Sequence variants of a minibinder against the nitrogen regulatory protein PII

The target is the nitrogen regulatory protein PII from Mariprofundus.

Target sequence: MKYKKVMAIIISEKLEEVEKALNAMHVSGLSVTQVRGYGEYHNFYRHDMTCRHARIEIFCQTSEANAIARCIMDAAHTGMSGDGIVGILPVEQFYHIRTRSEPCVDSAD

Starting binder sequence: DYDVEPLEADGNIAFYVEEIDLFIWIDGDGNLNLAADEEVFDDYDFKLVKEDGYYYAYVYDKDGNLAFYLRYDEDDGEYELYR

Predicted complex (target, then binder):
Amino acid sequence: MKYKKVMAIIISEKLEEVEKALNAMHVSGLSVTQVRGYGEYHNFYRHDMTCRHARIEIFCQTSEANAIARCIMDAAHTGMSGDGIVGILPVEQFYHIRTRSEPCVDSAD
Amino acid sequence: DYDVEPLEADGNIAFYVEEIDLFIWIDGDGNLNLAADEEVFDDYDFKLVKEDGYYYAYVYDKDGNLAFYLRYDEDDGEYELYR
């Protein structure tokens, strides 16, 4: 796969720190969506006051995906329940809308 | 039908259900969590259960019908999707 999608769910209060860290890596073109989190199985209670999360989605080259994922993990980490997740998914096809074409595959560095 | 994909970036136990952009994960304290767009919570109800080394995430439509559930066995690391 030439491309991957890095997907993350993070606590909303960490979003600014994550964006700053990603900017320092020159990651451009991330999508951020506010999402609702739900935890606390066993019918204990809902964490409505602590369940505000943000979803981050980044399309990237395969060679970048692990570094981006680690950057997000490090920047969003609190060490407490509800920190979220980061995952990397394969991208079957990827096109730029402006050019209506697949980006050229970069040679190895 | 619904497909579930495991998500791992650091050994965390997590799953993604593409059809509804639903994220489900087990945190380091052994708690089940999920997240999705607000509109998904308008269309589905959820029930999270941890019982005897199994983790269950039940997903119901708004008519009360079970759409699917995910079972994760922490002892062998196997997961299954059920309807």

All structures and binding outcomes described here come from computational prediction, and none has been measured.

Variant 1 combines A14S and A36E and ranks lower than the starting design. Both alanines lie in binder strands: A14 rests against target I85, and A36 forms a backbone hydrogen bond with target R36. The variant cannot be placed reliably on the target. A hydroxyl may suit the nonpolar I85 poorly, and a glutamate may crowd the paired strands, but the two effects cannot be separated. The starting design remains the running best.

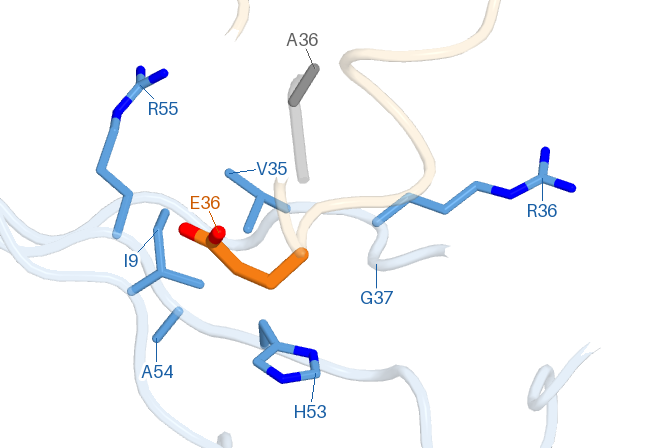
A36E, with the variant laid onto the earlier pose, near target V35, R36, G37 and R55; the old side chain is gray, the new one orange and the target's residues blue. Only one of the repeated predictions is pictured each time, with dashes for its possible hydrogen bonds; some don't hold up in repeat predictions, and the text doesn't count them.

Variant 2, with L34A and K50Q, is predicted to be deleterious. Binder L34 hydrogen-bonds to target Y38 through the backbone and also leans its side chain on that tyrosine, whereas binder K50 has no consistent partner. No dependable binding mode emerges after the swaps. Alanine can still make the backbone bond, so the lost nonpolar cover for Y38 is a plausible cause, although K50Q may contribute.

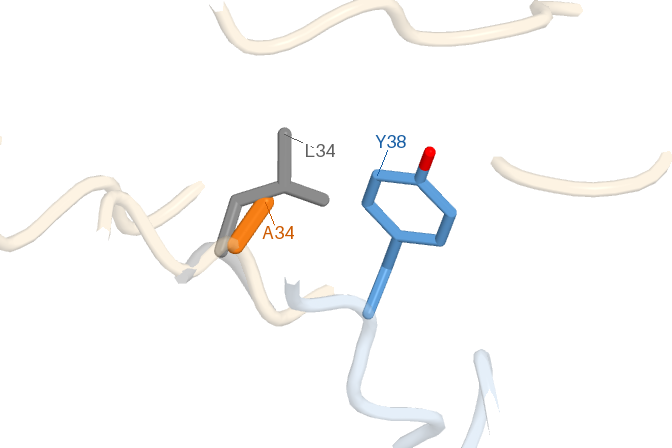
L34A beside target Y38.

Variant 3 introduces E5K, N33F and D37V, and it ranks far higher. At binder strand position 33, asparagine only grazes target Y38, G39 and G82, while phenylalanine settles against target G39, S81 and G82. Glycines leave their backbone exposed, which probably offers a good surface for a flat ring. In a binder loop, D37V trades a salt bridge with target R55 for light contact with target T33, Q34 and V35. Binder position 5 loses its faint contact with target L89, and binder Y16 also comes away from L89. The new ring is the most visible gain, but no swap is tested alone. All three are carried into the new running best.

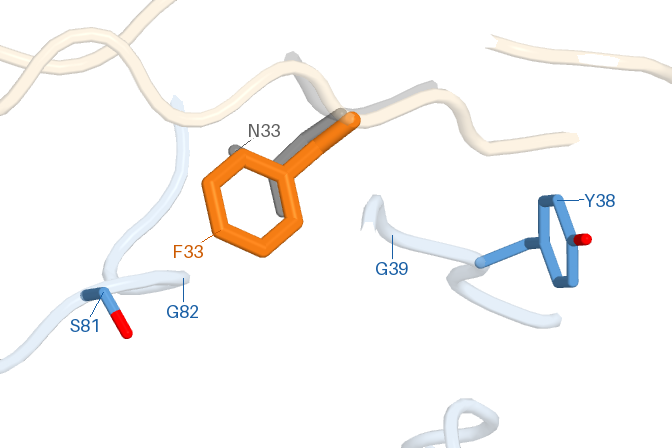
N33F among target Y38, G39, S81 and G82.

Variant 4 pairs V37T with L48F and ranks below the running best. Binder T37 remains at the fringe of the interface, brushing target T33, V35 and R55 where valine brushed T33, Q34 and V35. In a binder strand, F48 keeps the leucine's contact with target Y38 but not the one with target G39. These small shifts do not clearly explain the drop, and neither swap is kept.

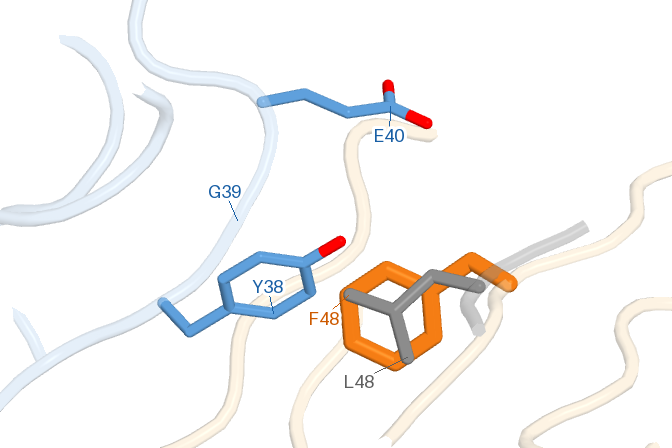
L48F near target Y38, G39 and E40.

Variant 5 carries Y55T alone, a swap predicted to be deleterious. This binder strand position has no lasting contact with the target as either tyrosine or threonine, so the contacts offer no explanation. The aromatic ring may help support the binder's own fold.

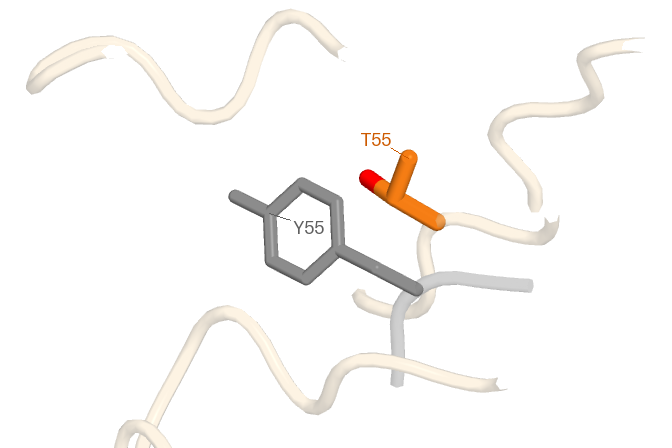
Y55T, with no target residue close enough to be drawn.

Variant 6 makes the single swap W25M and ranks far lower. From a binder strand, W25 lies across target I9, G84 and I85, and with methionine the complex has no well-defined arrangement. Methionine is also hydrophobic, so that property alone appears insufficient. The site probably needs the broad, rigid indole to cover both isoleucines and the glycine backbone.

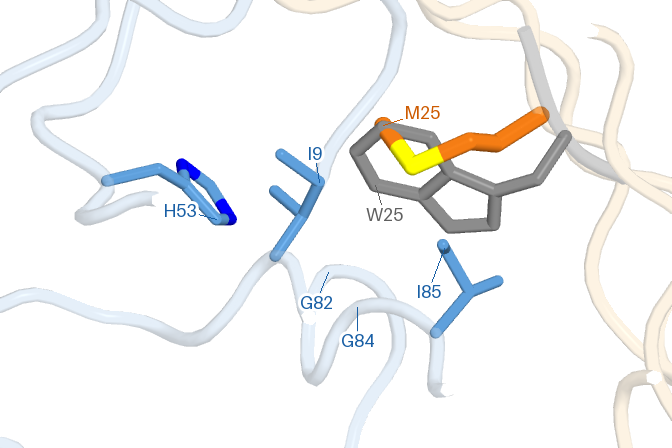
W25M near target I9, G82, G84 and I85.

In variant 7, L7I, N31P and K47Y together are predicted to be strongly deleterious. Binder loop residue 7 still meets target L89, and binder position 47 stays clear of the target. Binder residue 31 shifts from target H42 to E40, while binder D27 gains contact with target S81 and a hydrogen bond to the backbone of target G82. The contacts alone do not account for so large a loss. Proline lacks a backbone NH and may distort the binder strand that pairs with the target, though it is not tested separately.

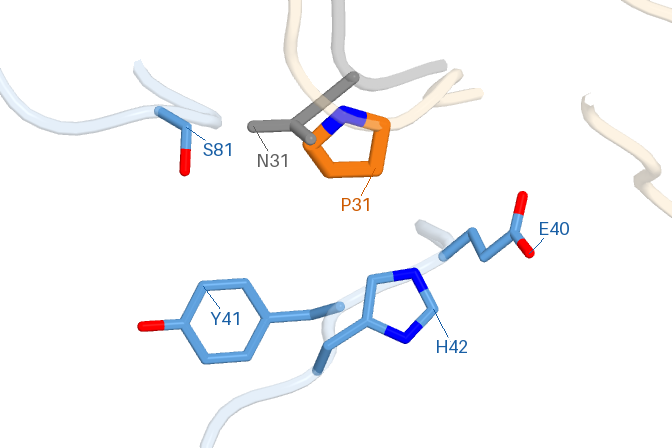
N31P beside target E40, Y41, H42 and S81.

Variant 8, which joins L7F to D27P, ranks far below the running best. Binder F7 leaves target L89 for I85 and G87. Binder P27 presses on target S81, where aspartate only skimmed S81 and G82, and binder D29 and N31 both gain hydrogen bonds to S81. The added bonds evidently do not ensure a better design. Uncovering L89 or placing proline in the binder strand that holds W25 could outweigh them.

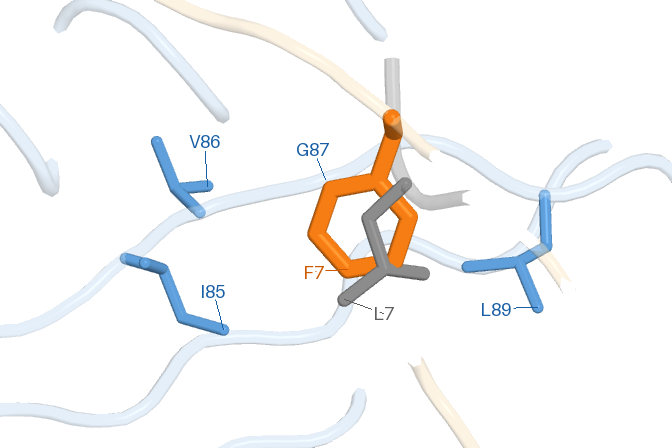
L7F near target I85, V86, G87 and L89.

Variant 9 contains G30E and F41P, and its predicted effect is strongly deleterious. Binder F41 sits in a helix and lies against target R36 and Y38, while binder G30 makes no regular contact. The variant finds no convincing placement. Proline removes a ring well suited to arginine and tyrosine neighbours and probably disturbs the helix. Replacing the glycine could also strain the binder's backbone.

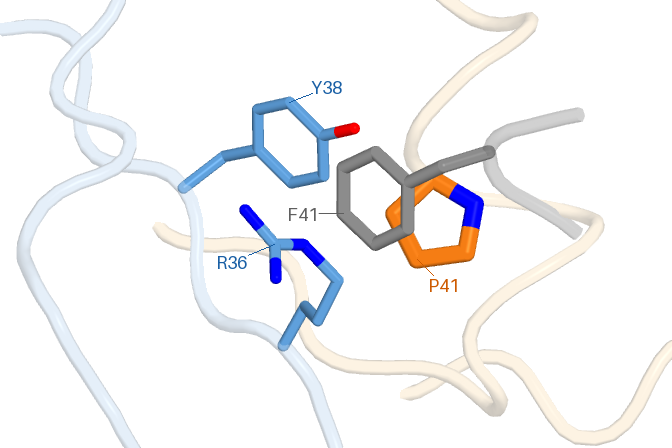
F41P next to target R36 and Y38.

With A36Y, V37I and V49G, variant 10 ranks much lower. Before the swaps, binder A36 pairs with the backbone of target R36, binder V37 lightly meets target T33 through V35, and binder V49 has no stable target contact. Afterwards the binding mode is uncertain. Tyrosine, like the earlier glutamate, may be too large for position 36, but neither is tested alone, and glycine at 49 could weaken the binder's sheet.

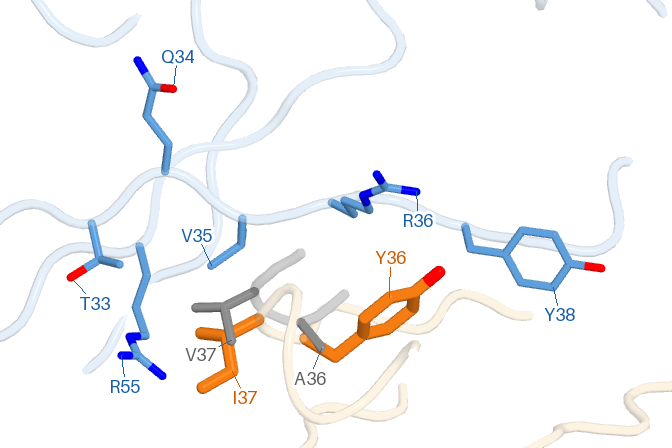
A36Y and V37I near target T33, Q34, V35, R36 and R55.

Variant 11 brings together D21E and L34R and is predicted to be highly deleterious. Binder residue 21 keeps a salt bridge with target R55 as either acid. Binder R34 retains the backbone bond and side-chain contact with target Y38 and adds a salt bridge to target E40. Elsewhere, binder D27 gains a hydrogen bond to target S81 and binder N31 meets target Y41, but binder L48 loses hold of Y38. Together with the L34A variant, this suggests that a nonpolar cluster around Y38 is worth more than an exposed charge pair, although D21E may share the blame.

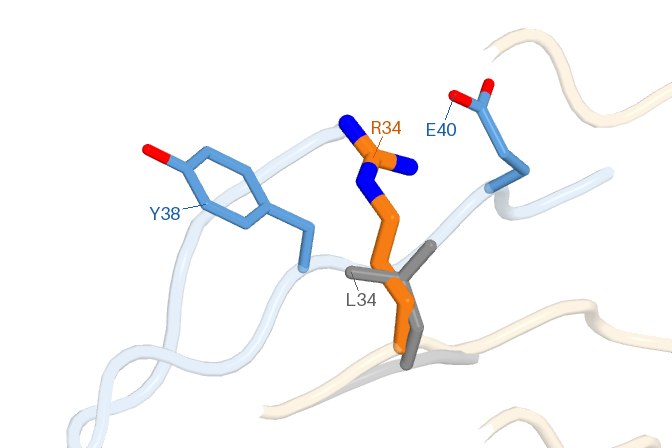
L34R with target Y38 and E40.

Variant 12 combines L7I and L48F and is predicted to be neutral. Binder I7 touches target G87 in place of L89, and binder F48 again keeps target Y38 while losing G39. Both positions seem to accept these similar hydrophobic residues. Unless the swaps offset each other, the earlier losses more likely stem from V37T in variant 4 and from N31P or K47Y in variant 7. The running best is unchanged.

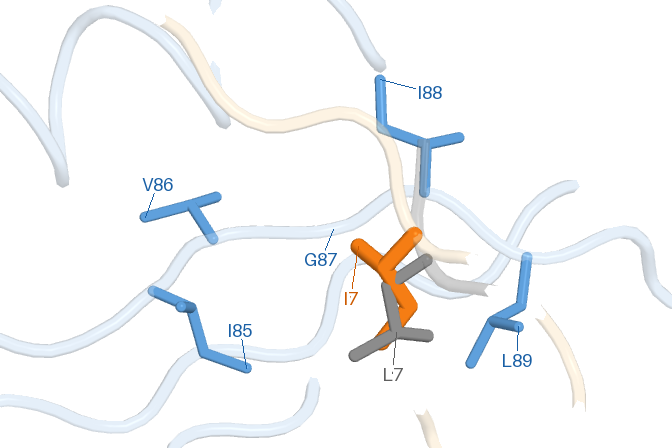
L7I along target I85, V86, G87, I88 and L89.

Variant 13 has only A9Y, which is predicted to be beneficial. In a binder loop, alanine scarcely reaches target V86. Tyrosine contacts V86 fully and extends to A69, R70 and M73 on a target helix, and binder N12 gains a hydrogen bond to the V86 backbone. The ring probably covers a largely nonpolar patch between helix and strand that alanine leaves open. The gain belongs to this one swap, and the variant becomes the running best.

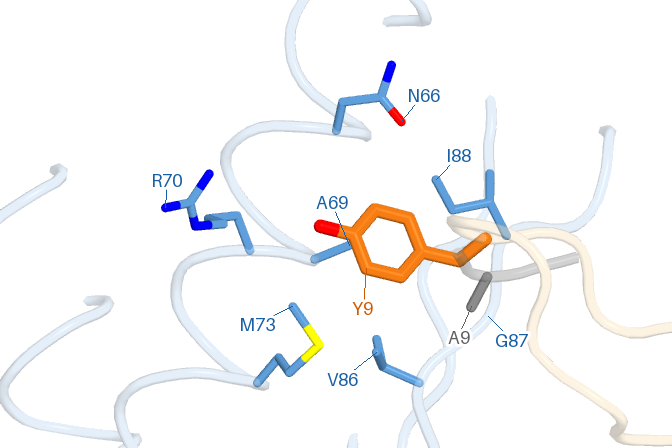
A9Y against target A69, R70, M73 and V86.

Variant 14, carrying A14F, D27Y and F46L, ranks far lower. In the running best, binder A14 abuts target I85, binder D27 lies loosely by target S81 and G82, and binder F46 contacts target Y38. The variant has no trustworthy modelled position. The new rings may not fit where smaller residues already reach the target, and leucine may cover Y38 less well, but the responsible swap is unknown.

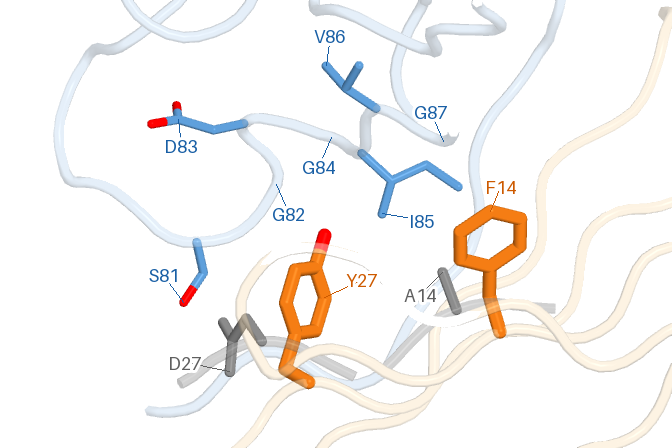
A14F and D27Y near target S81, G82, G84 and I85.

For variant 15, W25Q with L32Y, the prediction is strongly deleterious. Binder W25 covers target I9, G84 and I85 and hydrogen-bonds to the G84 backbone, whereas binder L32 makes only glancing contact with target Y38, G39 and E40. The swaps leave the complex unresolved. Glutamine can donate a hydrogen bond but lacks the indole's nonpolar face. Given the W25M result, losing tryptophan is probably enough to explain the outcome, so little is learned about L32Y.

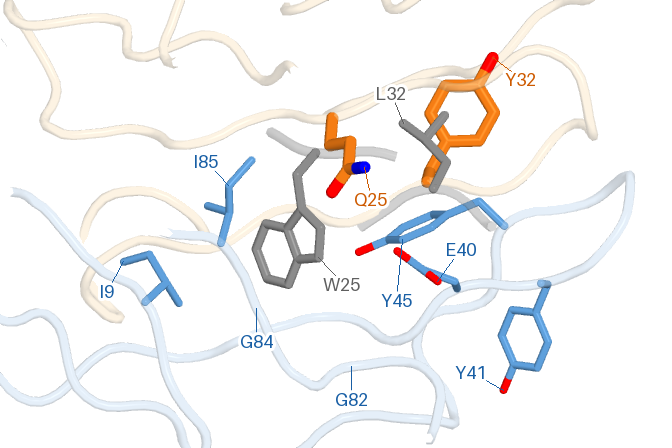
W25Q and L32Y near target I9, E40, Y41, G84 and I85.

Variant 16 introduces L7E and A35E and falls far lower in the ranking. Binder L7 rests on target L89, and binder A35, in the pairing strand, faces target I9. With both glutamates present, no credible docking is obtained. Each swap puts a carboxylate against a hydrocarbon side chain, where it would probably shed water without finding a compensating partner. Either or both could be responsible.

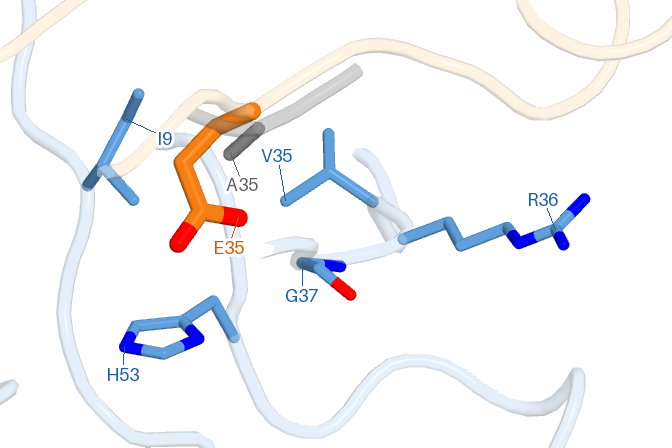
A35E near target I9, V35, R36, G37 and H53.

Variant 17 pairs K5Y with A67V and ranks higher. On the binder's first strand, lysine hardly meets target L89, while tyrosine lies firmly against it. Binder position 67 stays away from the target before and after, and binder D21 loses its salt bridge with target R55. Better cover of L89 is the likelier source of the gain, although valine favors strands and may steady the binder. Both swaps enter the running best.

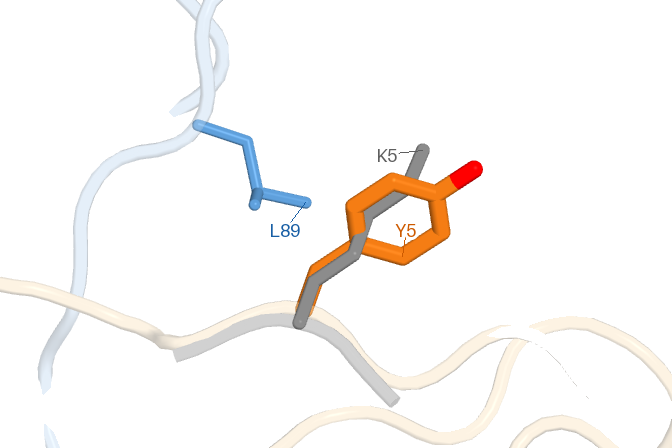
K5Y beside target L89.

Variant 18, with D3T and D76E, is predicted to be neutral. Both positions lie in binder loops, and neither engages the target with its old or new side chain, which is consistent with the unchanged ranking. The swaps are not retained.

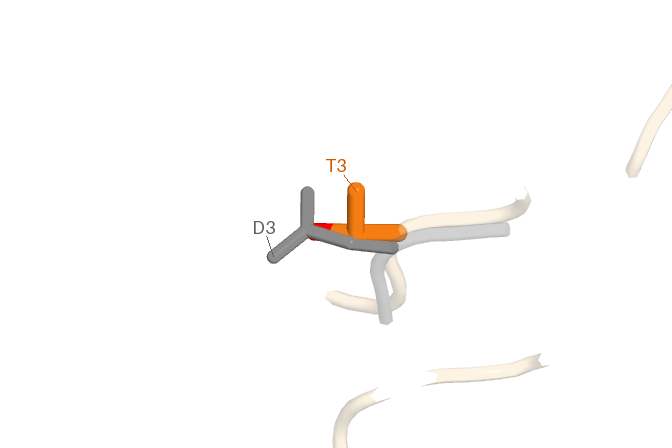
D3T, with no target residue near enough to be shown.

The best design overall is variant 17, which differs from the start by E5Y (by way of lysine), A9Y, N33F, D37V and A67V. It ranks far higher than the starting design, and its interface is predicted with confidence.

Final binder sequence: DYDVYPLEYDGNIAFYVEEIDLFIWIDGDGNLFLAAVEEVFDDYDFKLVKEDGYYYAYVYDKDGNLVFYLRYDEDDGEYELYR

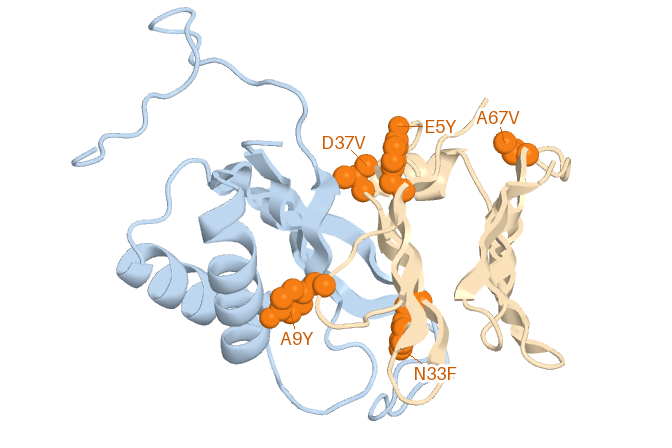
The final complex, with the target pale blue, the binder pale orange and the side chains that differ from the start shown as orange spheres.

Against this target, the predictions favor backbone pairing supported by aromatic and aliphatic side chains. Binder L32, L34 and A36 pair with target E40, Y38 and R36, and binder E8 pairs with target I88. Binder position 25 has the clearest requirement, a tryptophan over target I9, G84 and I85, with binder F23 and Y16 covering the neighbouring surface around target M7. Tyrosine at binder position 9 improves the prediction by reaching target A69, R70 and M73. With less certainty, the predictions favor phenylalanine at binder 33 against target G39, S81 and G82, and tyrosine at binder 5 with an aliphatic residue at 7 near target G87 and L89. Target Y38 appears best served by the nonpolar group of binder L34, F41, F46 and L48.

The predictions also favor keeping alanine at binder positions 14, 35 and 36 and avoiding both proline in the interface strands or helix and charge against hydrophobic target residues, although this evidence comes from combined swaps. Binder E38 and K50 form salt bridges with target R36 and E40, but bridges to target R55 are lost in designs that rank higher, so charge pairs seem secondary to nonpolar fit. Finally, binder Y55 is worth keeping, since a residue away from the target can still affect predicted binding.